Interviewer: The target is a CSN8/PSMD8/EIF3K domain-containing protein from Phaffomycetaceae: MSTNTLVDRPSQRPDVIDEILTSLKRYDVSVIKDLEDYLFDQYENDYSDLNSNLALLKLYELSDETSVERQDSTLKILIKGLIQFTNSDFTLYLHLLPPYIFTTTNEYTTKIQGLVSLYELLISNKFDQFLAKNKELSLVDDHSVKLIEQTFLSNKNSKFIMSEAVSEEVSVTRLSKVVGQLLQN

The starting nanobody, numbered sequentially like the target, is: QVQLQESGGGLVQAGGSLRLSCAAAGRTFFLYAIGWFRQAPGKEREFVGTMSWLGSTTYYADSVKGRFIISRDNAKNTVYLQMNSLKPEDTAVYYCAAEGRGPRSRGRKIYWGQGTQVTVSS

Structure prediction before any mutation:
Amino acid sequence: MSTNTLVDRPSQRPDVIDEILTSLKRYDVSVIKDLEDYLFDQYENDYSDLNSNLALLKLYELSDETSVERQDSTLKILIKGLIQFTNSDFTLYLHLLPPYIFTTTNEYTTKIQGLVSLYELLISNKFDQFLAKNKELSLVDDHSVKLIEQTFLSNKNSKFIMSEAVSEEVSVTRLSKVVGQLLQN
Amino acid sequence: QVQLQESGGGLVQAGGSLRLSCAAAGRTFFLYAIGWFRQAPGKEREFVGTMSWLGSTTYYADSVKGRFIISRDNAKNTVYLQMNSLKPEDTAVYYCAAEGRGPRSRGRKIYWGQGTQVTVSS
Repeated sequence: MSTNTLVDRPSQRPDVIDEILTSLKRYDVSVIKDLEDYLFDQYENDYSDLNSNLALLKLYELSDETSVERQDSTLKILIKGLIQFTNSDFTLYLHLLPPYIFTTTNEYTTKIQGLVSLYELLISNKFDQFLAKNKELSLVDDHSVKLIEQTFLSNKNSKFIMSEAVSEEVSVTRLSKVVGQLLQN
Repeated sequence: QVQLQESGGGLVQAGGSLRLSCAAAGRTFFLYAIGWFRQAPGKEREFVGTMSWLGSTTYYADSVKGRFIISRDNAKNTVYLQMNSLKPEDTAVYYCAAEGRGPRSRGRKIYWGQGTQVTVSS
């Protein structure tokens, strides 16, 4: 066994947040404010904490409450998923959103749909179209766009080296299985 | 570093209108809750209104509700305060404010612009 499972904790995670995430406190709605504050820190310091962001989205789901803070945090978590669009982060976040997101049309759900359309462009290797679409939508800030570009360039180089051995069907199948498992549980 | 720049203040007759602007760096505009406060001579600074980063919700003080409208332009990183039906009691220095949060912030911290004077004559 390697230490790779320990790399999932970003070094920037404060001990107080780690205590929340590794204990029963992560299921307590009273920690929502702490995890929202931590999301701000992730943005200030340019890192992402998948486990914390999933915990926050799960707490929002359990509370069944709509607030400005929930909407702003959810959109910002989805943008963190765009920055890491080569991983499963975005689709895992999307799975935890309430069903009305996909059946209701309002300003908030329209912004979520816009982020989904941007994600689809990124995973389809259409970075120029992503830039043009985001200029139209103004959903992703310039700094996050720069980080997305870094991910895109790293992924393009990796795919160039590895793409001859890996089929697109296998990758889509794995993503569908992960989403299906989250939806059924 | 948070930097905010207000503009648009001036002298206006009662019943008139003014539009204030608050420009911020794009990262501040994205991360911080941006809103408006005002301070009349000899009084404490008071809340006027705020808008969420993505424009999904606005909140106003009772004294300005229905007369003042907050809007934003994400492409220009600017929040606006449209002030209609102005009254002499609206005379104040108006401040744009950005509110940060996070474990490292030691609670809420508010960053202020330099302010812009609005004078409403009777």

Designer: Every structure and binding outcome here is a computer prediction, not a measurement.

Interviewer: What does G55V/E99G/R101K/P103Y do? Binder G55 and E99 have no stable contacts, R101 lies against target F40 and salt-bridges D37, and P103 grazes target D37, Y38 and D41.

Designer: The set is computed to be favorable and becomes the current lead. The pose shifts, V55 meets target V68, Q71 and D72, and Y103 covers target P14, V16, I17, D37 and Y38, its backbone hydrogen-bonding to D41. K101 touches only target D37, and G99 stays free. Added nonpolar surface may help, but no single mutation can take the credit.

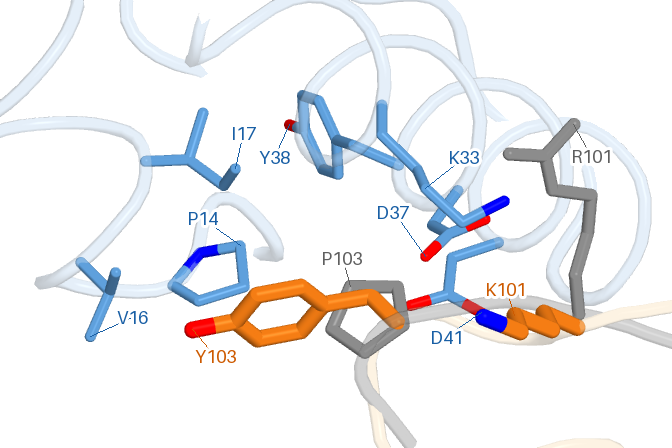
P103Y and R101K near target P14, V16, I17, D37, Y38 and D41, with old side chains gray, new ones orange and target residues blue. Each close-up shows one of several predicted models, with close polar atoms joined by dashes; the description keeps to bonds found in a majority of the models.

Interviewer: And G102K? This CDR3 glycine brushes target D37, F40 and D41.

Designer: It is predicted to be helpful and joins the current lead. Yet K102 finds no lasting partner, and binder Y103 loses its bond to target D41. The contacts don't explain the gain.

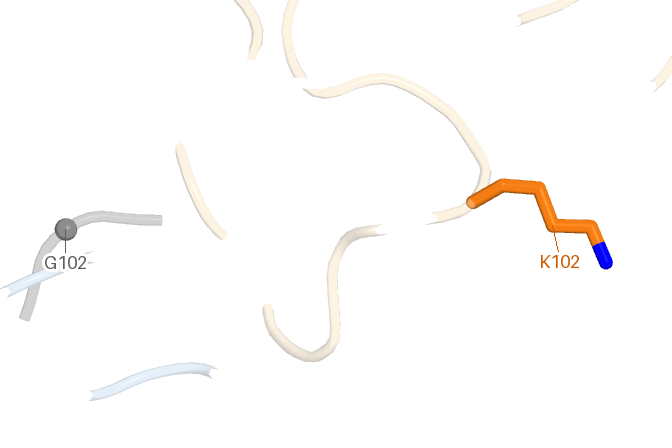
G102K, with the old binder overlaid on the new pose and no target residue close enough to draw.

Interviewer: How about L31M/S52R/L54W/R104L? Binder L31 rests on target F40, Y43, E44 and K76, and L54 on target L75 and K76. Their backbones bond to target K76 and K111, respectively. Binder S52 skims target D72, while R104 has no regular partner.

Designer: That combination is predicted to be very harmful, leaving no reliable pose. Larger residues may crowd the interface, though the culprit is unclear.

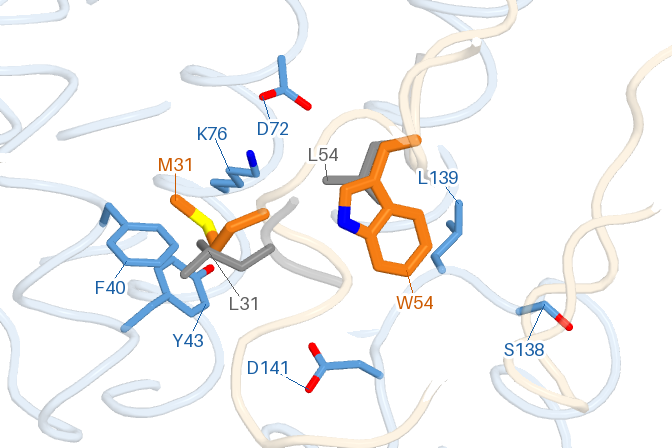
L54W and L31M near target F40, Y43, D72, K76 and D141.

Interviewer: What about F30I, in CDR1, where the ring lies against target Y43 and D141?

Designer: Strongly unfavorable, as computed. I30 keeps only target D141, and binder L31 and Y32 lose their hydrogen bonds to target K76 and E44. The ring may help seat the whole loop.

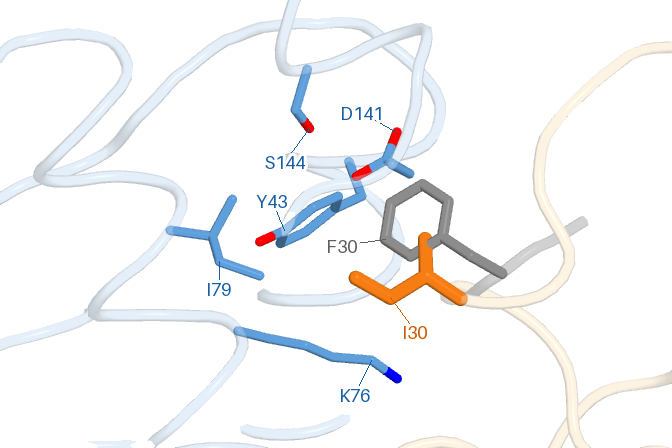
F30I near target Y43, K76, I79 and D141.

Interviewer: Binder G100 has no consistent contact. What happens with G100D?

Designer: The prediction is that it's very harmful. D100 just grazes target F40, and those same CDR1 hydrogen bonds vanish, although binder F30 gains target K76 and I79. CDR3 may need glycine's flexibility, or tolerate an acid poorly near this acidic surface.

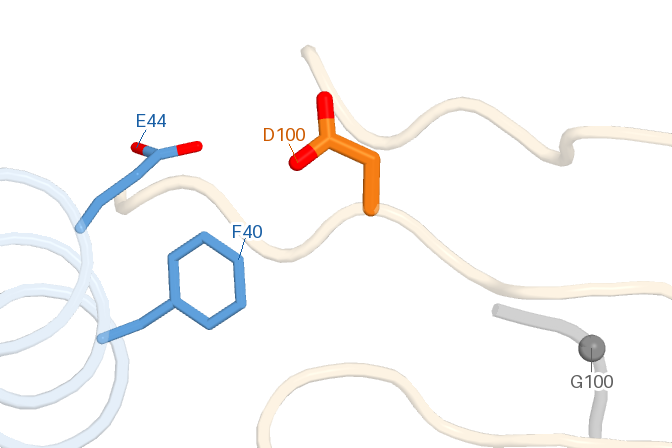
G100D near target F40 and E44, with the old binder overlaid on the new pose.

Interviewer: And L54E, replacing the CDR2 leucine beside target L75, K76 and K111?

Designer: It is computed to be highly unfavorable, with no trustworthy pose. Despite the nearby lysines, the site probably prefers nonpolar packing to a partly buried charge.

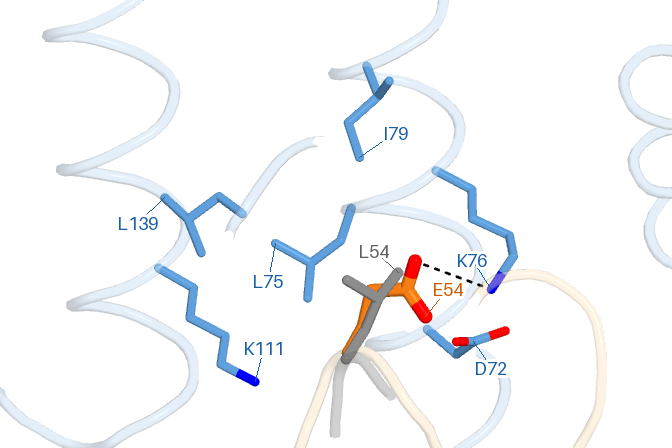
L54E near target L75, K76, I79 and K111.

Interviewer: What of V55T? The valine touches target V68, Q71 and D72.

Designer: This one is predicted to be harmful. T55 keeps those neighbors, but CDR1's bonds rearrange, with binder F30 replacing L31 as the backbone partner of target K76. Threonine has nearly valine's shape, so its polar hydroxyl may be the cost.

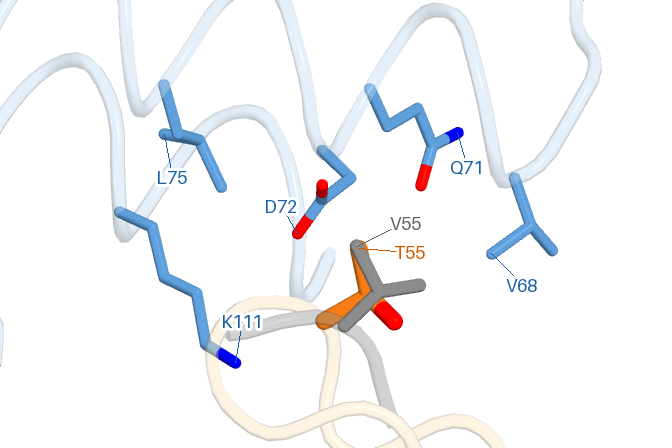
V55T near target V68, Q71 and D72.

Interviewer: How does L31W fare, where leucine sits among target F40, Y43, E44 and K76?

Designer: It is computed to be severely unfavorable, and no dependable pose emerges. Tryptophan is probably too bulky for a site that fits leucine.

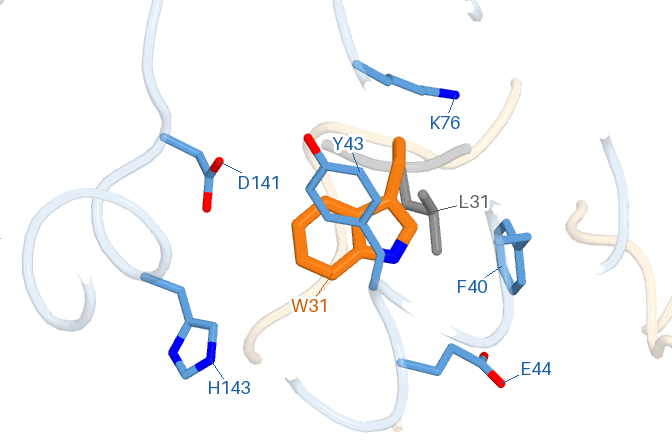
L31W near target F40, Y43, E44 and K76.

Interviewer: And S52I, at the CDR2 serine that skims target D72?

Designer: Predicted to be helpful, it enters the current lead. I52 now sits against target D72. Binder S56 gains a hydrogen bond to target K111, R27 another to the target Y43 backbone, and N74 reaches target S138, while V55 releases target V68. Isoleucine may fill a gap and settle the loop.

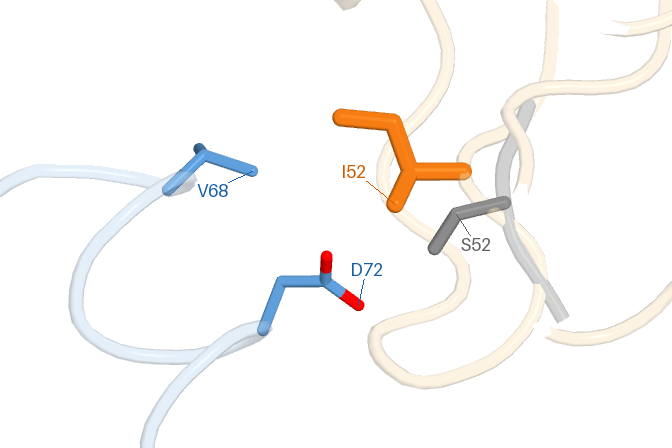
S52I near target V68 and D72.

Interviewer: What does F30I do on this background? The ring still contacts target Y43 and D141.

Designer: It is computed to be unfavorable, though less so than before. I30 keeps both neighbors and bonds through its backbone to target K76, but binder L31 loses K76 and T28 loses target E44. Again, the ring seems to position the residues around it.

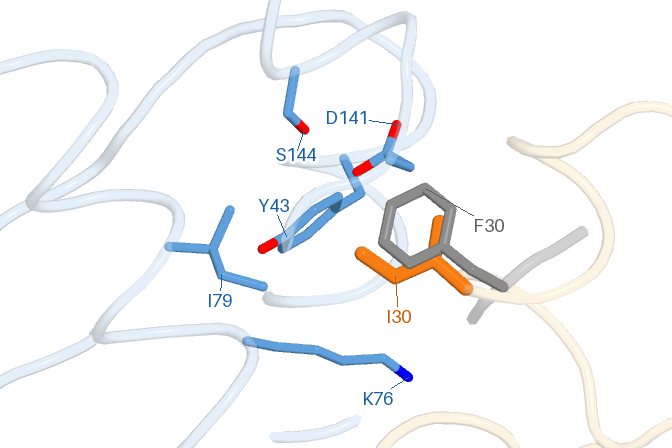
F30I near target Y43, K76, D141 and S144.

Interviewer: And G100D alongside I52, with the glycine still lacking a partner?

Designer: It is predicted to be harmful, by a smaller margin than earlier. D100 makes no stable contact, while binder R27 and T28 let go of target E44, and F30 takes over L31's packing against target K76. The effect looks indirect, perhaps through loop shape or charge.

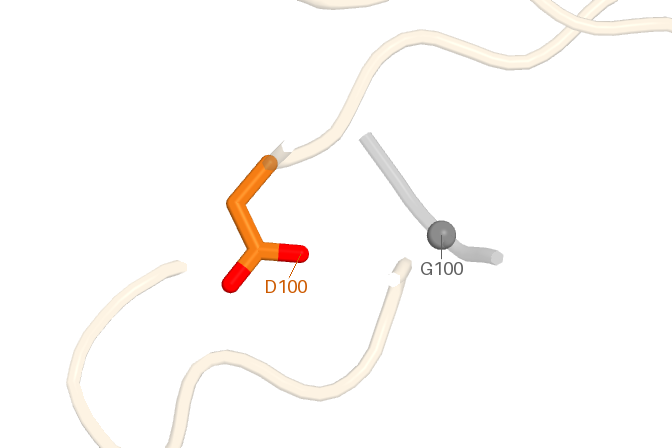
G100D, with the old binder overlaid on the new pose and no target residue near enough to show.

Interviewer: What about T28A/F30S/S56T/R106K? Binder T28 touches target E44, and F30 target Y43 and D141. Binder S56 bonds to target K111, while R106 salt-bridges target D34 and bonds through its backbone to D37.

Designer: Together they are computed to be strongly unfavorable. The pose moves, and A28 and K106 disengage. S30 hydrogen-bonds to target D141 and T56 to target E107, which apparently cannot offset the lost ring and salt bridge. The individual costs can't be separated.

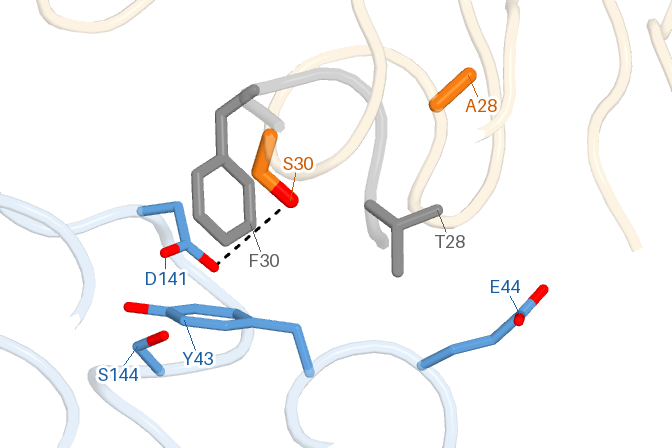
F30S and T28A near target Y43, E44 and D141.

Interviewer: And F30Y/L31N/S56H/R108K? Binder F30 and S56 sit as just described, and L31 contacts target F40, Y43 and K76. Binder R108 lies on target F40, bonds to the D37 backbone and salt-bridges D41 and E44.

Designer: This round is predicted to be very harmful. In a shifted pose, Y30 hydrogen-bonds to target Y43, D46 and H143, N31 to target F40 and E44, and H56 to target K111. K108 merely brushes target F40. The new bonds may not repay the loss of leucine's packing and arginine's network, but no mutation is isolated.

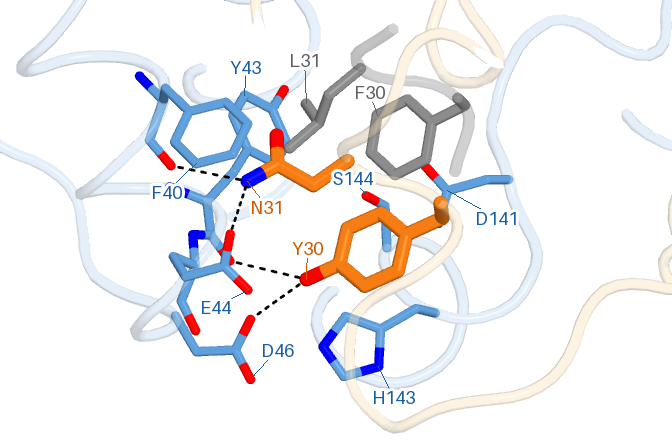
L31N and F30Y near target F40, Y43, E44, D46, D141 and H143.

Interviewer: What does L31P do at that site against target F40, Y43 and K76?

Designer: The computed effect is highly unfavorable. P31 keeps target Y43 and the backbone bond to K76, but loses F40. The pose changes, and binder R108's salt bridge to target E44 breaks. Proline probably lacks leucine's reach and constrains the loop.

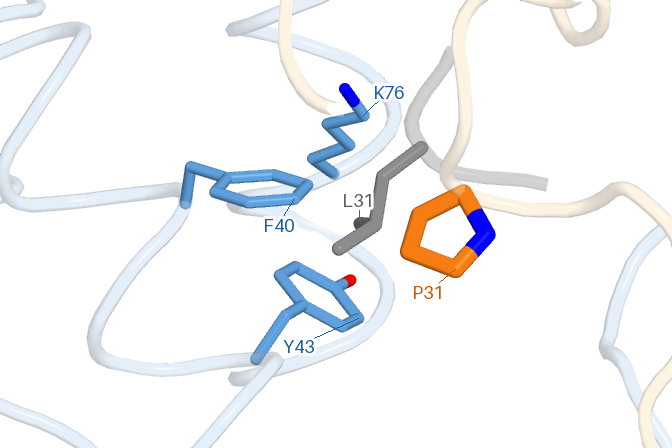
L31P near target F40, Y43 and K76.

Interviewer: And V55P, where valine now meets target Q71 and D72?

Designer: That is predicted to be very harmful. P55 retains both, but the binder shifts, R27 and T28 lose target E44, and L31 loses its bond to target K76. A stiffer CDR2 may reorient the whole binder.

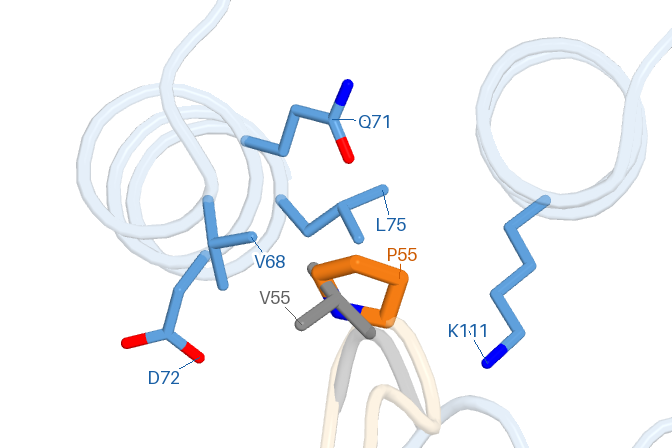
V55P near target V68, Q71 and D72.

Interviewer: How about S105K? This CDR3 serine hydrogen-bonds to target D37 and touches F40.

Designer: It is computed to be unfavorable. K105 holds no partner, binder Y32 loses its bond to target E44, and Y103 leaves target E69. Even beside an acid, a small hydroxyl seems to fit better than a long positive side chain.

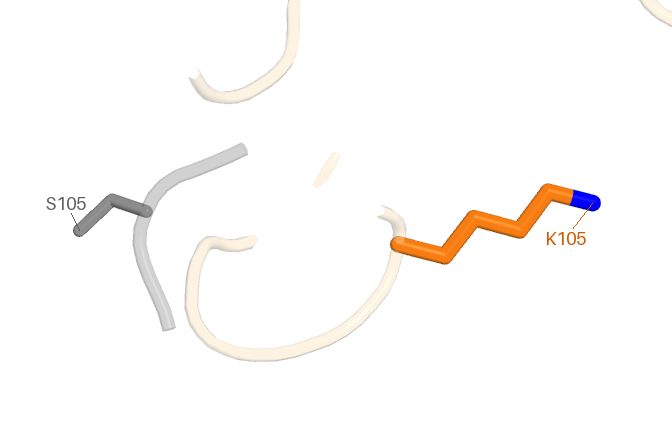
S105K, with the old binder overlaid on the new pose and no target residue within drawing range.

Interviewer: Which design comes out best?

Designer: The one carrying S52I/G55V/E99G/R101K/G102K/P103Y. It has a confidently modelled interface and is predicted to bind far better than the start: QVQLQESGGGLVQAGGSLRLSCAAAGRTFFLYAIGWFRQAPGKEREFVGTMIWLVSTTYYADSVKGRFIISRDNAKNTVYLQMNSLKPEDTAVYYCAAGGKKYRSRGRKIYWGQGTQVTVSS

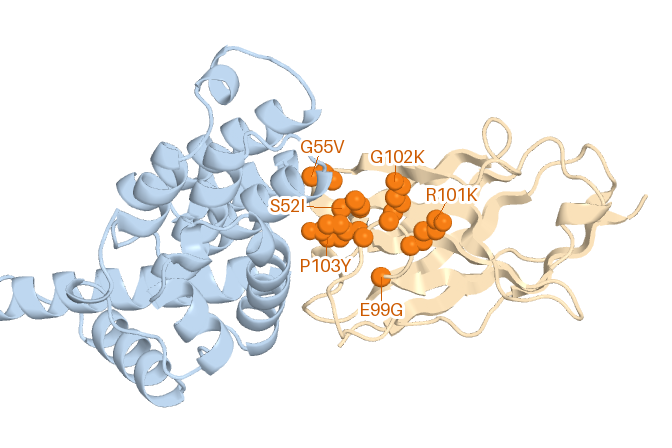
The whole final complex, with the target pale blue, the binder pale orange and side chains that differ from the start as orange spheres.

Interviewer: What does this target want from a binder?

Designer: The predictions favor well-fitted nonpolar side chains. In CDR1, that means phenylalanine at 30 against target Y43 and D141, and leucine at 31 against target F40, Y43 and K76. In CDR2, it means isoleucine at 52, leucine at 54 and valine at 55, along target Q71, D72, L75 and K76. Binder Y103 ends up against target F40, E69 and D72.

Polar contacts surround these. Binder R27, R106 and R108 pair with target D46, D34 and D41/E44, respectively, though none is tested alone. Binder Y32 bonds to target E44, and the small S105 to target D37. In the binder, the predictions favor keeping lysine at 102 and glycine at 100, and avoiding tryptophan at 31, an acid at 54 or 100, proline at 31 or 55, threonine at 55 and lysine at 105.